The site on this PTS sugar transporter from Brevibacterium posed a mixed chemical problem. Its strands and loops presented mostly nonpolar side chains, with an arginine among them, so a binder had to cover a greasy surface while accommodating a positive charge.

The target sequence was: MDKAEQIVAGLGGADNIEDIEACITRLRVEITDGSQVDEAALKAAGAFGVVSQGEIVQVVVGPEADILVDDIKDLLP

The starting binder was a nanobody of 118 residues: QVQLVESGGGLVQPGGSLRLSCVASGFTFGRSIVNWFRQAPGKEREFVAGVDLSLNIAYYADSVKGRFTVSRDDAKNTVYLQMNSLKPEDTGVYYCKRDDEYGEYELWGQGTQVTVSS

Modelled complex:
């Protein structure tokens, strides 16, 4: 499973992602159900850290964030 | 006025250590993302390590993981890059780059030379 697929799974699957965008080194993700977010899985996928506040999850992935968002969007309906 | 100033570069033998400083002025330090890049002659600038000061999360390129550490001193508006176990392939000009956390404003320092050679 590639990095984009692992991150989508760690965010609770494609149906759990309302919106995703890159900002510098972060993925900023709008989540439907925060209880489905698996921080350990996100770190295993290469995330350096995960910060959640309500329905917004920020995943620090490093300088490839914009490329990764493009790959993730290809997995979303 | 907004500035980043790198310092601490120099000539060091393989296996040695250096600590680089990136001193910031003219912007909110704690709402910044500060990244270190390096550029060897004839190569493209490459990412080394960084810190998201707002989230307090540090991150590293695979080539430096375990050898380099990023830290911060908020009282001095400074980000440090501690470089241990230096190798000749770490040679290059090291730059710090600051972005605000919204990605609206970026700033580069002037660079500091690091040379690892016998």
């Amino acid at each position: 499973m590639d990095k984009a697929e692992q991150i989508v799974a760690g965010l609770g699957g494609a149906d759990n992602i309302e919106d995703i965008e890159a900002c510098i080194t972060r993925l900023r993700v709008e989540i439907t159900d925060g209880s489905q977010v698996d921080e350990a899985a996100l770190k295993a996928a290469g995330a350096f850290g995960v910060v959640s506040q309500g329905e917004i999850v920020q995943v620090v992935v490093g300088p490839e964030a914009d490329i990764l968002v493009d790959d993730i969007k290809d997995l979303l309906p | 006025q907004v500035q980043l100033v790198e310092s601490g570069g120099g000539l060091v033998q393989p296996g040695g250590s250096l600590r680089l400083s990136c001193v910031a002025s003219g912007f909110t330090f704690g709402r910044s993302i500060v990244n270190w890049f390096r550029q060897a002659p004839g190569k493209e600038r490459e990412f080394v390590a960084g810190v998201d000061l707002s989230l307090n999360i540090a991150y590293y390129a695979d080539s430096v993981k375990g050898r380099f550490t990023v830290s911060r001193d908020d009282a001095k508006n400074t980000v440090y890059l501690q470089m241990n176990s230096l190798k000749p392939e770490d040679t290059g000009v090291y730059y710090c780059k600051r972005d605000d956390e919204y990605g609206e404003y970026e700033l580069w320092g002037q660079g500091t030379q690091v040379t690892v050679s016998s």

All structures and effects on binding described here were computed, not measured. Numbering runs sequentially along each chain and follows no antibody scheme.

In the starting complex, the nanobody's CDR2 laid Leu55, Ile57 and Tyr59 across a target surface that included Thr25, Phe48, Val51 and Val60. Binder Ile33 in CDR1 and Asp99 in CDR3 met target Ile24, and framework Phe47 rested on target Pro63. Binder Asp52 and Glu101 both formed salt bridges with target Arg26. Each variant was made from the best design so far, called the parent.

The first replacement, Ile33Leu, moved the branch point of the side chain lying against target Ile24. Predicted binding was reduced. Leucine kept that contact and also reached target Thr25, but binder Glu101 lost its salt bridge, suggesting that the new shape disturbed the fit nearby.

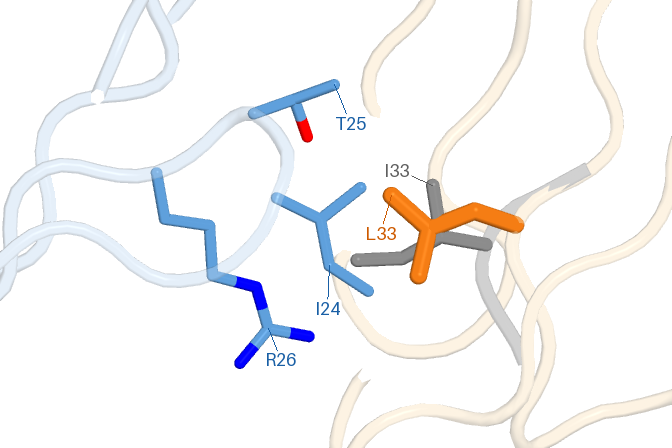
Ile33Leu is shown with the old side chain in gray, the new one in orange and target Ile24, Thr25 and Arg26 in blue. These views use one predicted model apiece and draw its polar contacts as dashes; the text counts only contacts that most of the models share.

Tyr102Glu put an acid in place of a CDR3 ring that only grazed target Cys23. Predicted binding was essentially unchanged, and the parent was kept. Glutamate made the same marginal contact, so neither side chain seemed to contribute much.

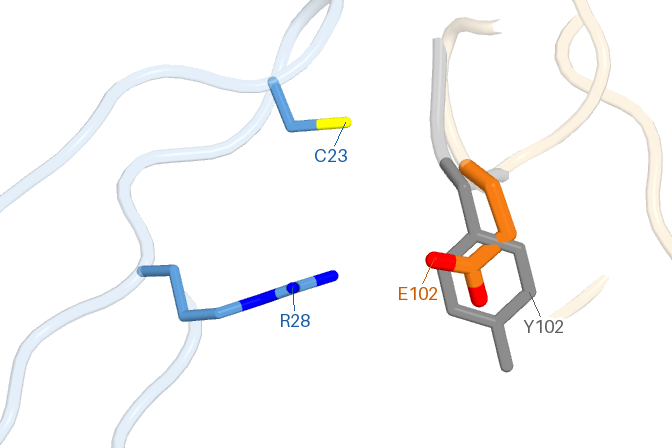
Tyr102Glu is shown near target Cys23 and Arg28.

Tyr59Trp enlarged the CDR2 ring that covered target Thr25, Phe48 and Val60. This variant ranked far lower than the parent. The nanobody could no longer be placed on the target with confidence. The indole may have been too bulky for this patch, although no reliable contacts were available to check that.

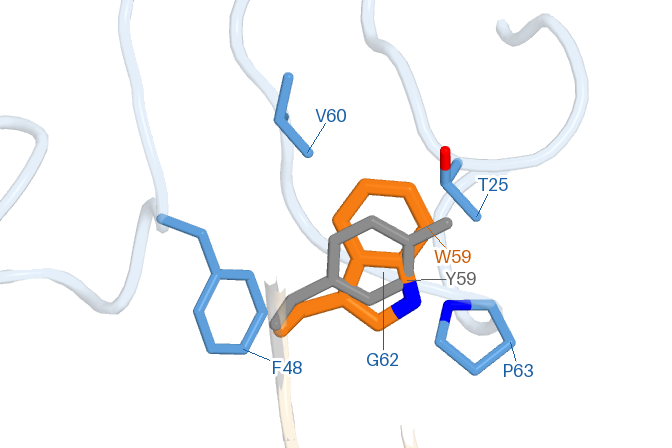
Tyr59Trp is shown with target Thr25, Phe48, Val60, Gly62 and Pro63.

In CDR1, Ser32Asn altered a residue that had no consistent contact with the target. It came out behind in the prediction. Asparagine found no steady partner either, so the contacts did not explain the loss.

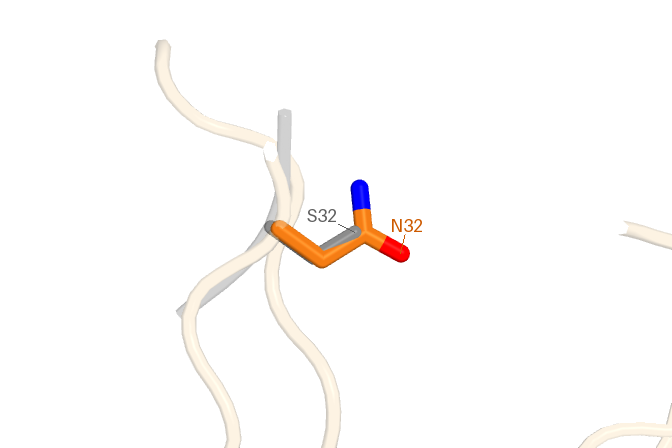
Ser32Asn is shown with no target residue close enough to draw.

Ser54Arg introduced a long, positive side chain where a CDR2 serine had just brushed target Arg26. Predicted binding was weaker. The new arginine also made little contact, and although binder Tyr59 gained a contact with target Gly62, binder Glu101 lost its salt bridge. Charge repulsion was conceivable, but the added bulk alone could have unsettled this region.

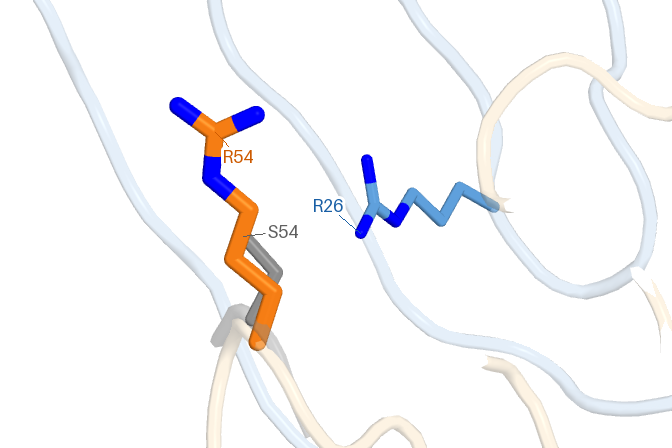
Ser54Arg is shown beside target Arg26.

Ser54Ile gave the same position, at the edge of target Arg26, an uncharged, branched side chain. It too was predicted to be damaging. Contact remained slight, and the bridge from binder Glu101 disappeared again. Since both replacements did this, greater size or loss of the serine hydroxyl was a likelier cause than charge.

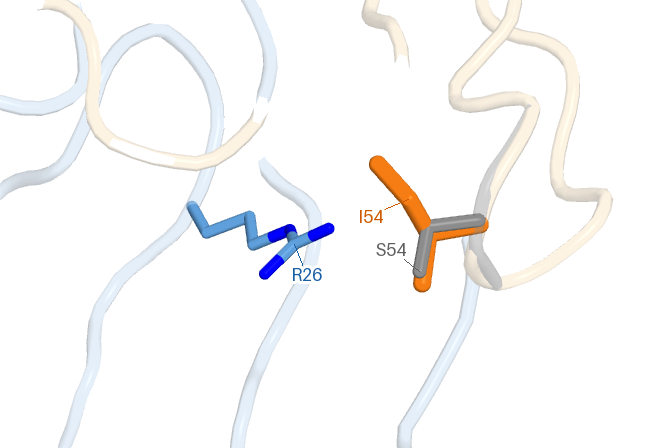
Ser54Ile is shown beside target Arg26.

Gly103Tyr added a ring in CDR3, where glycine lay in faint contact with target Cys23 and Ile24. The variant ranked lower. Tyrosine made no stable contact of its own, while binder Tyr59, Lys65 and Glu101 picked up target Gly62, Phe48 and Cys23, respectively. Such scattered changes suggested that the nanobody had shifted to accommodate the ring.

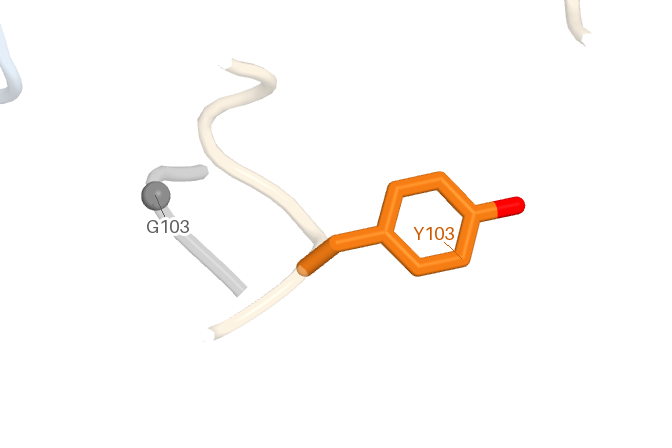
Gly103Tyr is shown with the old binder laid onto the new pose and no target residue close enough to draw.

Tyr59Leu exchanged the ring over target Thr25, Phe48 and Val60 for a smaller aliphatic group. Predicted binding was improved, and this variant became the parent. Leucine touched the same residues, so the gain probably lay in how it fitted them. A compact, branched side chain may have settled onto this largely nonpolar patch more easily than a broad, flat ring.

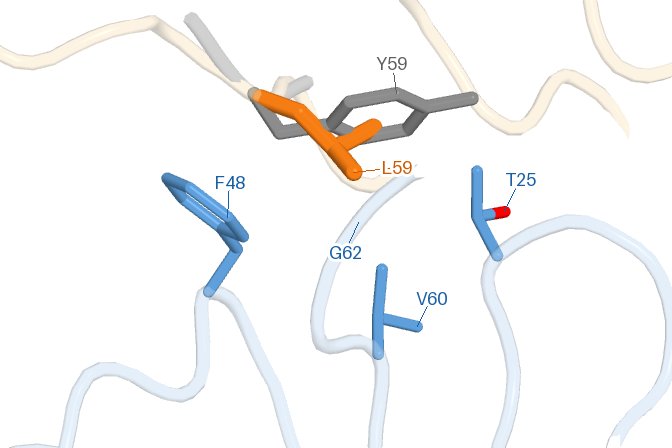
Tyr59Leu is shown with target Thr25, Phe48, Val60 and Gly62.

On that parent, Ile57Leu reshaped the CDR2 residue in contact with target Phe48, Gly49 and Val60. It fell behind in the prediction. Leucine retained target Gly49 and Val60 but lost Phe48. As the two side chains are isomers, isoleucine's branch near the backbone was probably what let it span the whole patch.

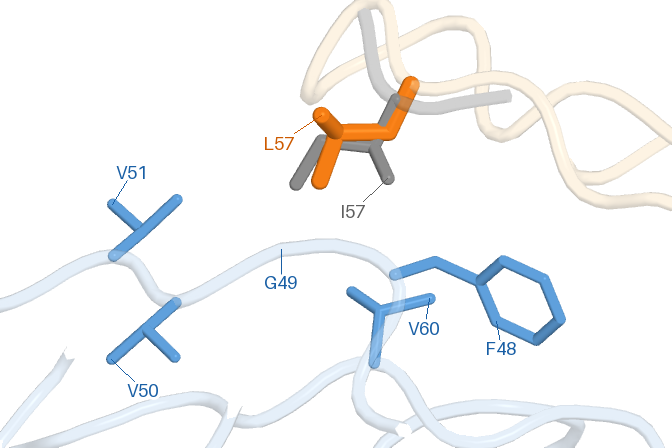
Ile57Leu is shown with target Phe48, Gly49, Val50, Val51 and Val60.

Asp52Asn removed the charge from the CDR2 partner of target Arg26 while nearly preserving its shape. Predicted binding was greatly reduced, and no dependable binding geometry emerged. An amide can still form hydrogen bonds but cannot make an ion pair, which pointed to the negative charge as an anchor for the complex.

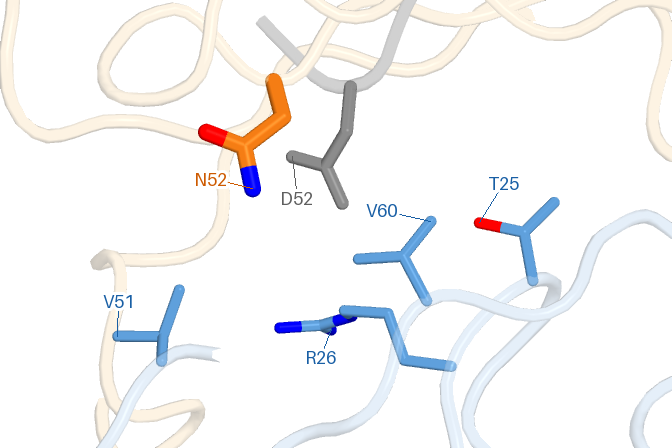
Asp52Asn is shown with target Thr25, Arg26, Val51 and Val60.

Ala58Val enlarged a CDR2 residue that only skimmed target Phe48. The replacement was predicted to be tolerated, with no clear gain, and was not carried forward. Valine remained just as peripheral, its extra methyl groups apparently finding little to cover.

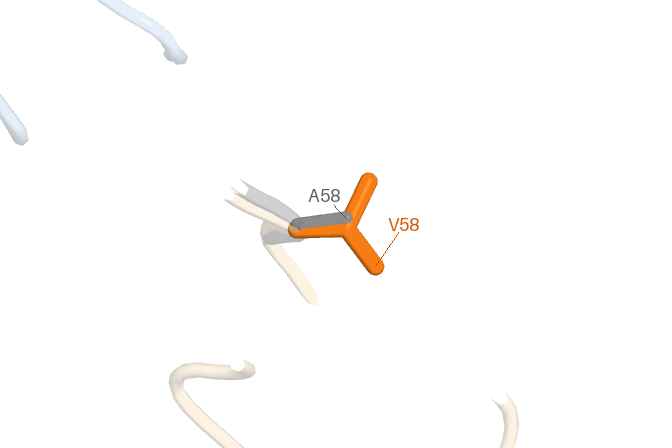
Ala58Val is shown with no target residue near enough to draw.

Ile33Val trimmed one carbon from the side chain resting on target Ile24. Predicted binding was much weaker. Valine still touched that residue, but binder Glu101 no longer paired with target Arg26. Leucine had cost the same bridge, so both the length and the branching of isoleucine appeared to support the arrangement around the arginine.

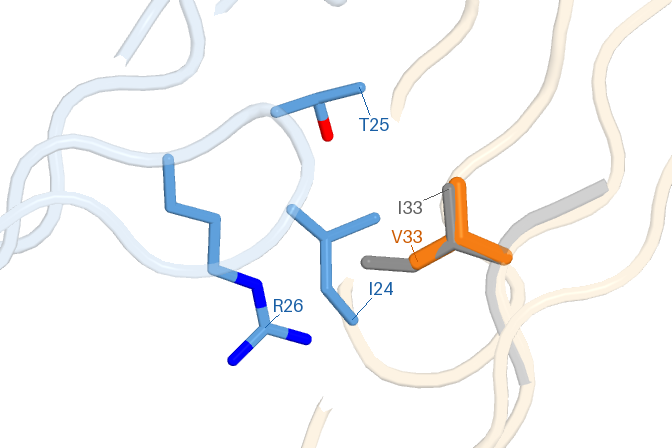
Ile33Val is shown with target Ile24, Thr25 and Arg26.

Gly103Gln placed a flexible, polar side chain on the glycine bordering target Cys23 and Ile24. It ranked lower than the parent. Glutamine nevertheless packed against both residues and formed a hydrogen bond to the backbone of target Ala22, so the contacts did not account for the result. Taken with the tyrosine variant, it suggested that the loop benefited from glycine's small size or backbone freedom.

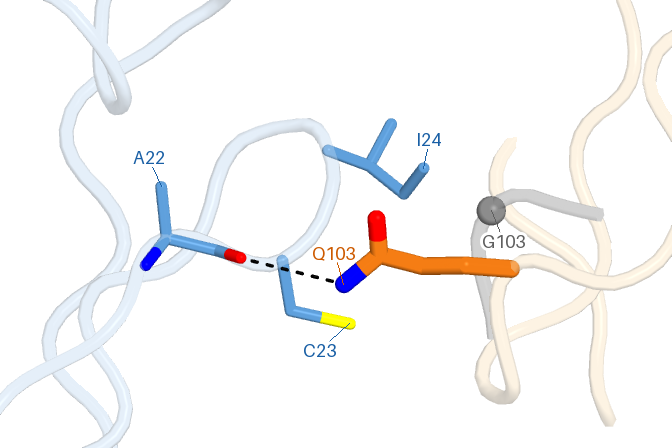
Gly103Gln is shown with target Ala22, Cys23 and Ile24.

Leu59Phe set a ring without a hydroxyl where leucine met target Thr25, Phe48 and Val60. This was predicted to be severely damaging. Phenylalanine kept those contacts, and binder Lys65 gained one with target Phe48. Tyrosine's disadvantage therefore seemed to come from the size or shape of its ring more than from its polar tip.

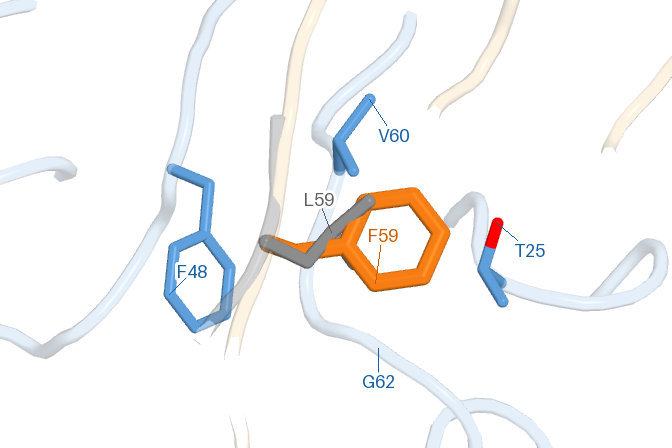
Leu59Phe is shown with target Thr25, Phe48, Val60 and Gly62.

Ala58Tyr put a large aromatic group at the position on the fringe of target Phe48. It came out ahead in the prediction and joined Leu59 in the new parent. Tyrosine had hardly any contact with the target, leaving the gain unexplained at the interface. It may have supported CDR2 from within the nanobody in a way that alanine and valine could not.

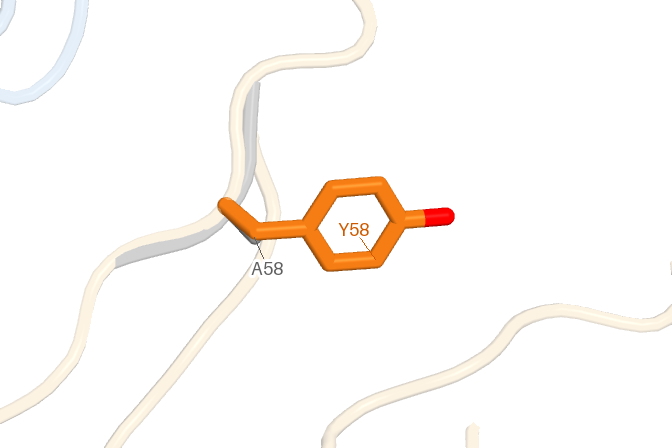
Ala58Tyr is shown with no target residue near enough to draw.

With binder Tyr58 in place, Leu59Tyr restored the original residue over target Thr25, Phe48 and Val60. The variant ranked far lower. Tyrosine reached the same partners as leucine, again consistent with a poorer fit for a ring. The predicted preference for leucine thus held beside the new neighbour.

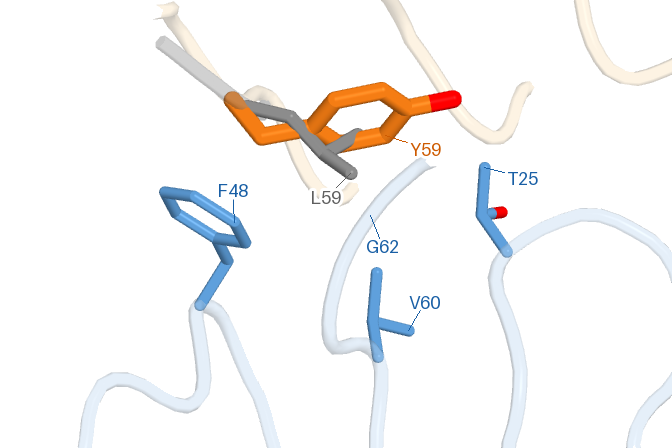
Leu59Tyr is shown with target Thr25, Phe48, Val60 and Gly62.

Glu101Trp replaced the CDR3 acid paired with target Arg26 by a large, neutral ring system. Predicted binding was sharply reduced. Tryptophan lay against target Cys23 and Arg26, but this packing apparently could not make up for the lost salt bridge.

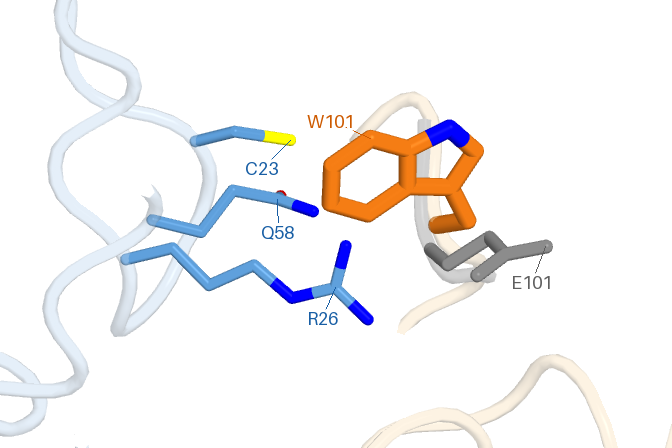
Glu101Trp is shown with target Cys23, Arg26 and Gln58.

The best design overall was Ala58Tyr/Tyr59Leu, which ranked far higher than the starting nanobody and had a confidently predicted interface.

Its sequence was: QVQLVESGGGLVQPGGSLRLSCVASGFTFGRSIVNWFRQAPGKEREFVAGVDLSLNIYLYADSVKGRFTVSRDDAKNTVYLQMNSLKPEDTGVYYCKRDDEYGEYELWGQGTQVTVSS

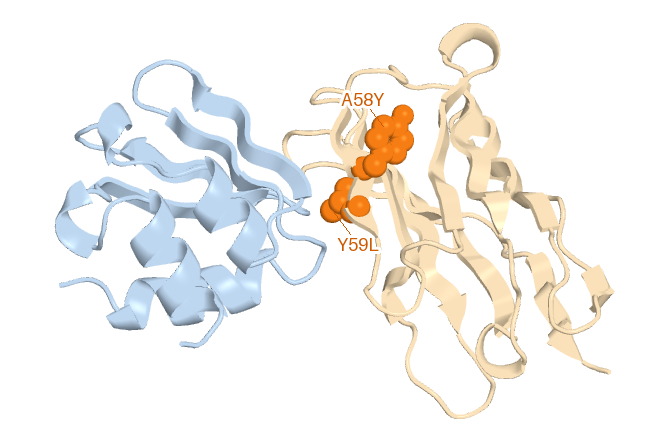
The whole final complex is shown with the target in pale blue, the binder in pale orange and the side chains that differ from the start as orange spheres.

For this target, the predictions favored acids at binder positions 52 and 101, both paired with target Arg26, beside closely fitted aliphatic side chains. These were binder Ile33 against target Ile24, binder Ile57 across target Phe48, Gly49 and Val60, and binder Leu59 over target Thr25, Phe48 and Val60. Binder Phe47, Leu55 and Asp99 completed the interface but were never varied. At the binder's margins, the predictions preferred tyrosine at 58, serine at 32 and 54, and glycine at 103, while position 102 accepted tyrosine or glutamate. They argued against neutralizing either acid, placing an aromatic ring at 59, enlarging 54 or 103, or treating isoleucine and its close relatives as interchangeable. Added contacts alone were a poor guide to stronger predicted binding, which tracked side-chain shape and intact charge pairing more closely.